Side-chain requirements for a minibinder against a bacterial MerR-type protein

The site considered here, on a bacterial HTH merR-type domain-containing protein, poses a problem of mixed chemistry. Nonpolar side chains from helices and strands lie beside an open strand edge, with lysines and an arginine around the margin. A binder has to cover the nonpolar surface while offering partners to the polar groups from which it displaces water.

The target sequence is: MTEFLSLKEIEARLNQPQHVLIHLCEKEVVVPEVETSGRGRWRQFSPKNLLEFAVALELRKYEIPIAVIRVMTRILSSFEKAMRRAVPSFELPGALVDCGPEVELYLYGGQYAAFVLGKKSIVGFDIEKILKGDAKQTKVEKLKSLPSQYGSYLWLSLSAIARRVA

The starting design is an 86-residue minibinder: MSEEDREEYKMFLAFFDFLFELFMELLKKNGGGLSEERRKKYLKAKKKIEKKIKKAFEKGLNVSVYFFKGDDDDFFEPVLEIEPDD

Computed backbone of the complex, before any changes:
């Protein structure tokens, strides 16, 4: 059974003002588990939502566009749901803390994202195509060629962020 | 496969499944719908790739999956890249 958190509890856990957290909800970066209509302050959040807030706040430090951040949090939310089909007890952030594989995110130019899973596995995707809904052909660059193409990247340990907020 | 490899495999498949579903939703929303024929084509490609992923993990190979459009203008085909053994 998922334990719900209030906005006040999230504020305390993340040490962030409520207006910052509310803004992320209004932009649909974080979608509360329960929200009453007509009352913007009456929201209930899951532990997964806490991780989504933490990841969003880290990405905001580096001025990543809100639309890209929203894609990242949607991936996290859907990943938990997909994992639960195979492992019913799988629940974020705890599953990344307790003996789960390490999960890292590489973000190149705000255009390509690569999730590195454990020791060897990579799932990459074109963020721009997701945002535009564009199904047209493009060439996918290999992960090891991306640093020379972009010159820099943002790296996040999703496992470390999960450990911090769990 | 080791227990660590088995858990990594499960997580990889969950991400692959999610990203595949995300692209299917984008096609439905922005392309005027996803025809039943295109849907079947995508699902067949997904199953083919899943078999290759399983075999690669069983052999301990590095596995990368990237999403981009295939040879058909309206068809996404995930590309599986397997790193050589040292």
């Amino acid at each position: 059974m998922t334990e719900f958190l209030s906005l006040k509890e999230i504020e305390a856990r993340l040490n962030q003002p409520q207006h910052v957290l509310i803004h992320l909800c209004e932009k649909e970066v974080v979608v509360p588990e329960v929200e009453t209509s007509g009352r913007g302050r009456w929201r209930q959040f899951s532990p997964k939502n806490l991780l989504e807030f933490a990841v969003a706040l880290e990405l905001r430090k580096y001025e990543i566009p809100i639309a890209v951040i929203r894609v990242m949090t949607r991936i996290l939310s859907s990943f938990e749901k997909a994992m639960r089909r195979a492992v019913p007890s799988f629940e974020l952030p705890g599953a990344l803390v307790d003996c789960g594989p390490e999960v890292e995110l590489y973000l190149y130019g705000g255009q390509y994202a690569a999730f590195v899973l454990g020791k060897k596995s990579i799932v990459g995707f074109d963020i721009e195509k997701i945002l535009k809904g564009d199904a047209k052909q493009t060439k996918v660059e290999k992960l090891k060629s991306l640093p020379s193409q972009y010159g820099s990247y943002l790296w996040l340990s999703l496992s470390a962020i999960a450990r911090r907020v769990a | 496969m080791s227990e660590e490899d088995r858990e990594e495999y499960k997580m990889f498949l969950a991400f692959f499944d999610f990203l595949f579903e995300l692209f299917m939703e984008l096609l439905k929303k922005n392309g005027g719908g996803l025809s039943e024929e295109r849907r079947k084509k995508y699902l067949k490609a997904k199953k083919k790739i899943e078999k290759k992923i399983k075999k690669a993990f069983e052999k301990g190979l590095n596995v990368s999956v990237y999403f981009f459009k295939g040879d058909d203008d309206d068809f996404f085909e995930p590309v599986l890249e397997i790193e050589p053994d040292d």

All structures and changes in binding described here are computed predictions, and none has been measured. In the starting model, the binder's first helix lays M11, F12, F15, F18 and L19 against the target's nonpolar surface, while its V63 and V65 form backbone hydrogen bonds with the target strand at I122 and G124. Each trial makes one swap in the current lead, the best design so far, and is judged against it.

Trial 1 swaps Y to I at position 66, in the binder's first strand, and is expected to reduce affinity. The tyrosine lies against target G124, V140 and L143 and hydrogen bonds to the L143 backbone. Isoleucine has neither the broad ring nor the hydroxyl, which may explain the loss, although the variant cannot be placed reliably on the target.

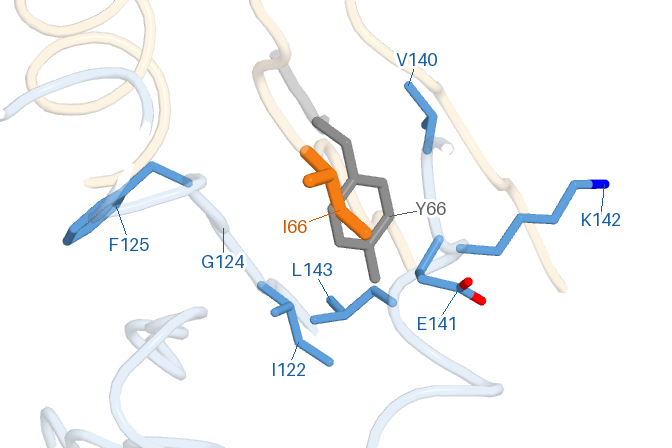
Y to I at position 66 near target G124, V140 and L143, with the old side chain gray, the new one orange and target residues blue. Here and below, any dashes link polar atoms that lie close in one sampled model; the description keeps to bonds found in a majority of the models.

In trial 2, F to Y at position 15 is predicted to diminish binding. On the first helix, F15 sits among target F79, F115 and L117. The variant's binding geometry is uncertain, but a hydroxyl would plausibly be costly to bury among side chains that cannot replace its hydrogen bonds to water.

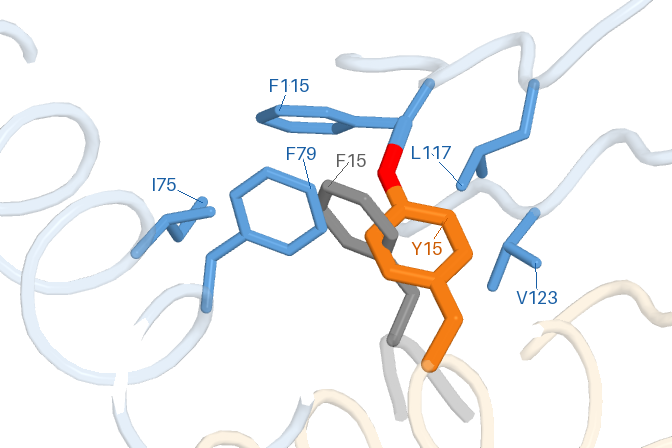
F to Y at position 15, with target F79, F115 and L117.

With E to R at position 81, trial 3 is predicted to bind worse. E81, on the second strand, rests against target K142. Arginine would bring like charges together, a reasonable inference in the absence of a dependable model of the new contacts.

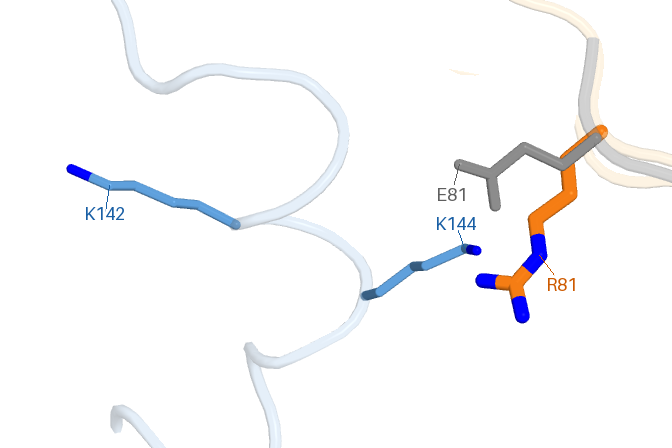
E to R at position 81, beside target K142 and K144.

Trial 4 makes the swap D to E at position 17, and the modelled interface deteriorates. D17 forms a salt bridge from the first helix to target R85. Glutamate preserves the charge, and with no reliable placement for the variant, the contacts leave the result unexplained.

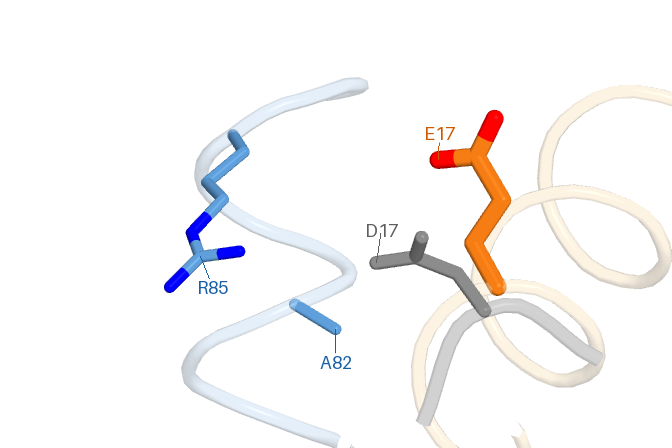
D to E at position 17, with target A82 and R85.

D to R at position 71, in trial 5, is expected to reduce affinity. This loop aspartate only grazes target Q137, and the arginine's contacts are unresolved, so no clear cause emerges. The starting design remains the current lead.

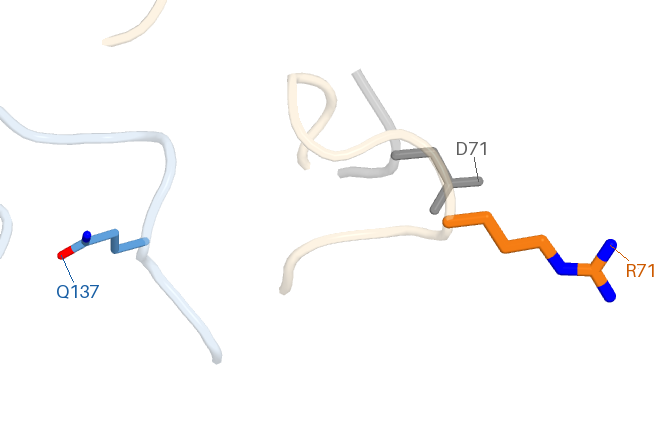
D to R at position 71, near target Q137.

Trial 6, F to A at position 18, is predicted to boost binding greatly. The phenylalanine, on the first helix, meets target I75 and S78, whereas the alanine meets S78 and F79. Contacts also appear elsewhere: binder F15 reaches target V103, binder L22 reaches I75, and binder Y66 reaches I122. The ring may have been propping the binder away from the target helix, so that a methyl group lets its neighbours settle closer. This variant becomes the current lead.

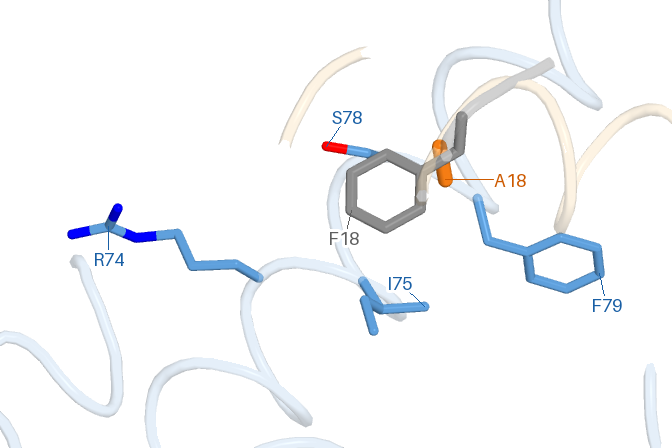
F to A at position 18, with target I75, S78 and F79.

In trial 7, F to E at position 15 is predicted to bind far worse. F15 is now enclosed by target I75, F79, V103, F115 and L117. No trustworthy bound arrangement is found for the variant, probably because it both removes the ring and presents a charge to a hydrophobic pocket.

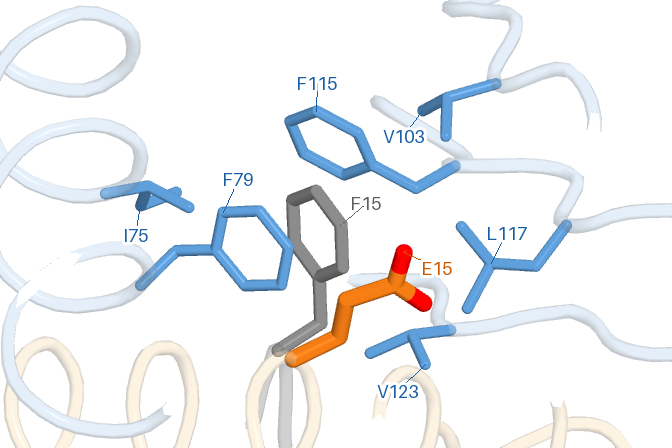
F to E at position 15, laid onto the earlier design's pose, among target I75, F79, V103, F115 and L117.

Trial 8 swaps V to F at position 79 and leaves predicted affinity about the same. The binder's valine, on the second strand, touches target V140, but the phenylalanine finds no lasting partner, and binder Y66 loses target I122. These contacts seem to matter little, and the swap is not kept.

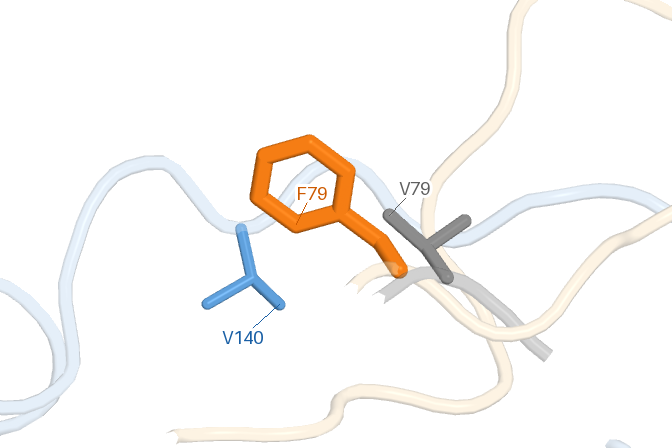
V to F at binder position 79, near target V140.

After N to W at position 30, in trial 9, the modelled interface deteriorates. N30, late in the first helix, touches target K132 in the current lead. Tryptophan keeps that contact and adds packing and a hydrogen bond to the backbone of target G133, while binder V63 gains a backbone bond to target K120. However, binder L22 and Y66 lose target I75 and I122 respectively, suggesting that bulk at the margin shifts the binder at the expense of more useful packing.

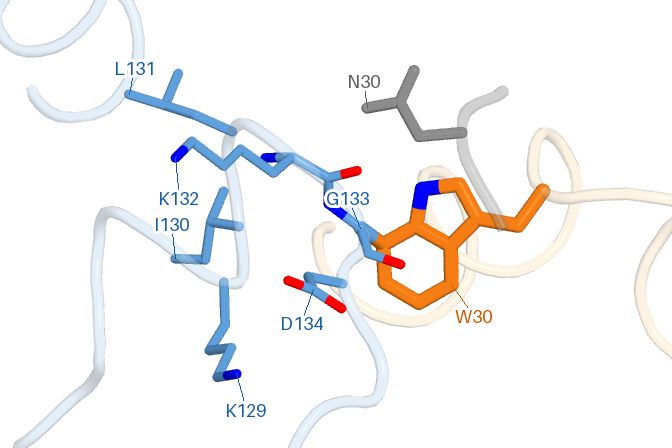
N to W at position 30, with target K132 and G133.

Trial 10, M to F at position 11, is expected to enhance affinity. The methionine reaches from the first helix to target F79, M83 and P101. Phenylalanine retains these and extends to F90, L96, G100 and V103, although binder Y66 loses target I122. The rigid, broader ring appears to fill a nonpolar pocket that methionine occupies only partly. The swap joins A18 in the current lead.

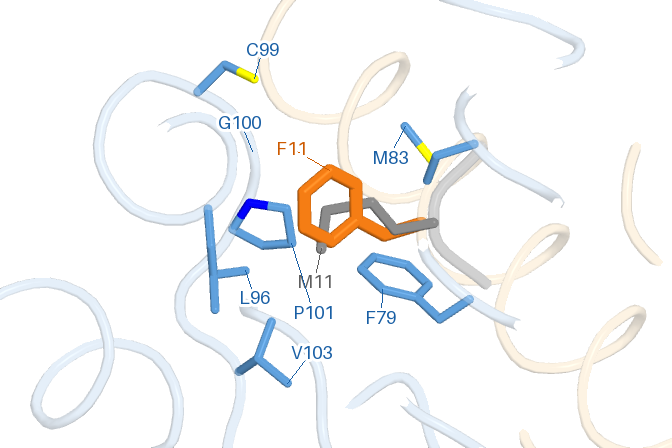
M to F at position 11, among target F79, M83, L96, P101 and V103.

S to R at position 64, in trial 11, is predicted to diminish binding. The serine, on the first strand, scarcely reaches target I122, whereas arginine lies against it. Binder V79 gains contact with target V140, and binder K10 loses M83. These exchanges do not clearly explain the result, though a positive charge near target K120 may be unfavorable.

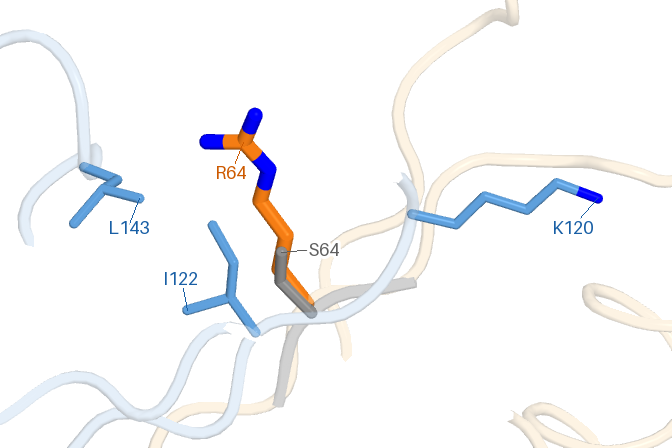
S to R at position 64, with target K120, I122 and L143.

Trial 12 swaps E to D at position 21, with no appreciable change in predicted binding. E21, on the first helix, forms a salt bridge with target R85 that the shorter aspartate gives up. The bridge may be dispensable because binder D17 also pairs with R85. The current lead keeps E21.

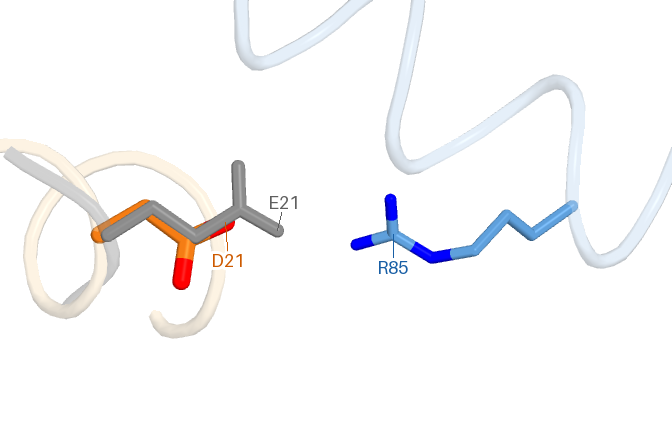
E to D at position 21, beside target R85.

Trial 13 repeats D to E at position 17, and expected affinity is essentially unchanged. Glutamate keeps the salt bridge to target R85 but loses the aspartate's contact with A82. The contrast with trial 4 suggests that a better-seated helix can absorb a change that the starting design cannot. D17 is retained.

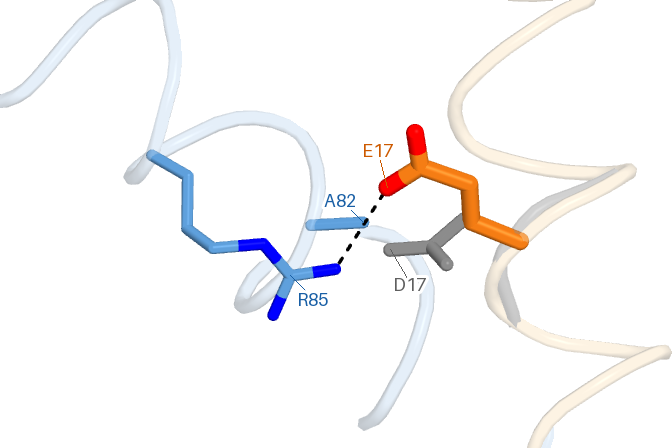
D to E at position 17, near target A82 and R85.

With F to G at position 12, trial 14 is predicted to bind worse. F12 covers target L117, S121, I122 and V123, while glycine only brushes L117 and V123. Binder E8 loses target P101, and new polar links from binder D5 and E8 to target K120 apparently fail to compensate. Lost nonpolar packing is the likely cause, and glycine may also loosen the first helix.

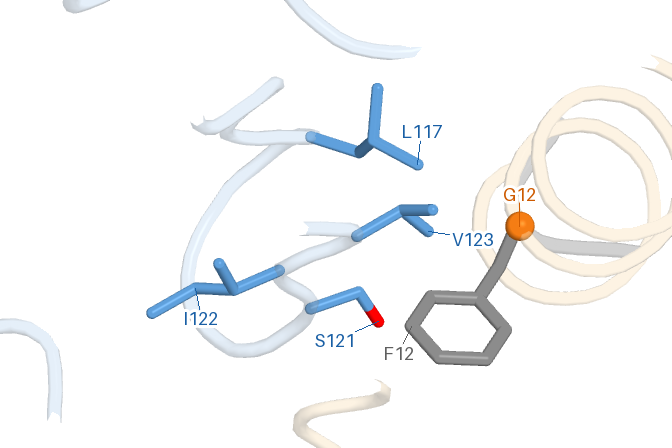
F to G at position 12, with target L117, S121, I122 and V123.

In trial 15, F to M at position 23 leaves the modelled interface about as good as before. Either side chain reaches from the first helix to target I130, so an aromatic ring seems unnecessary here. Binder D5 and E8 gain contacts with target K120 without evident benefit, and the current lead stands.

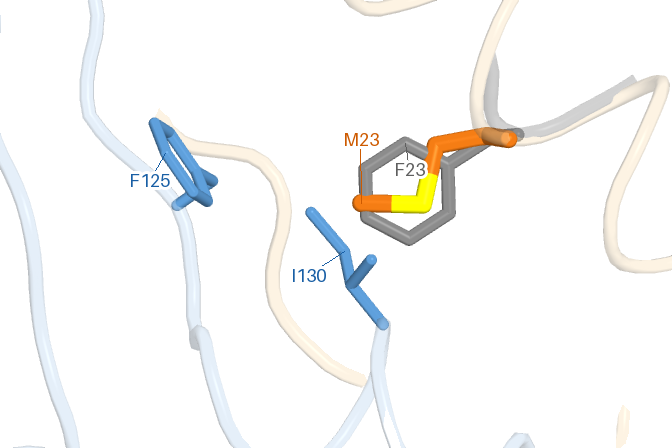
F to M at position 23, near target F125 and I130.

Trial 16, K to E at position 10, is expected to reduce affinity. The lysine, on the first helix, lies against target M83, which glutamate hardly reaches. Binder E7 and N30 gain hydrogen bonds to the target backbone at G100 and K132 respectively, but the packing supplied by lysine's longer hydrocarbon stem may be worth more. K10 stays.

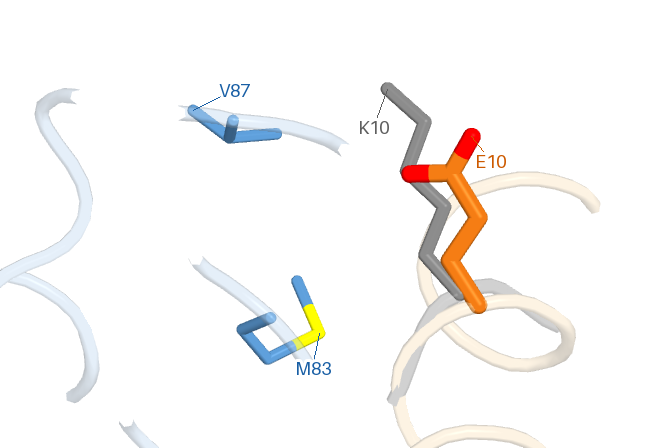
K to E at position 10, with target M83 and V87.

The best design overall carries F to A at position 18 and M to F at position 11. Its interface is modelled with confidence, and it is predicted to bind far better than the start. Its sequence is: MSEEDREEYKFFLAFFDALFELFMELLKKNGGGLSEERRKKYLKAKKKIEKKIKKAFEKGLNVSVYFFKGDDDDFFEPVLEIEPDD

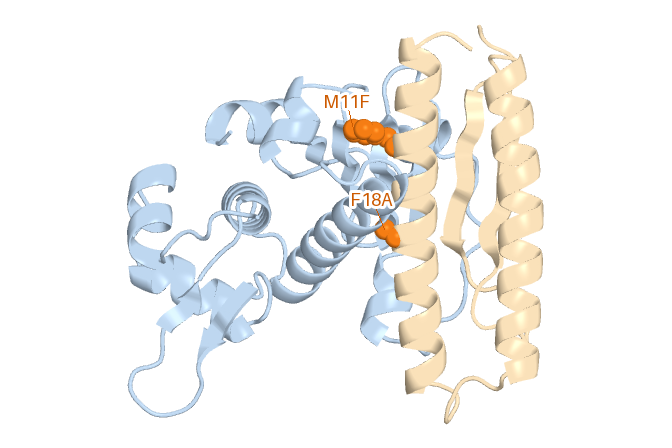
The whole final complex, with the target pale blue, the binder pale orange and the side chains that differ from the start as orange spheres.

The predictions favor a binder whose first helix matches the target's nonpolar surface in shape as well as chemistry. Phenylalanine suits binder positions 11, 12 and 15, while position 18, facing target S78, does much better with a small side chain. Beside the helix, binder V63, V65 and F67 pair with the target strand through their backbones, and tyrosine is preferred to isoleucine at 66. At the margin, the models favor lysine at 10 and keep acidic side chains opposite target R85, K142 and K144, with some latitude at binder positions 21, 23 and 79 and, in the improved design, 17. They disfavor polarity or charge at 15, loss of the side chain at 12, a bulky ring at 18 or 30, and arginine at 64, 71 or 81.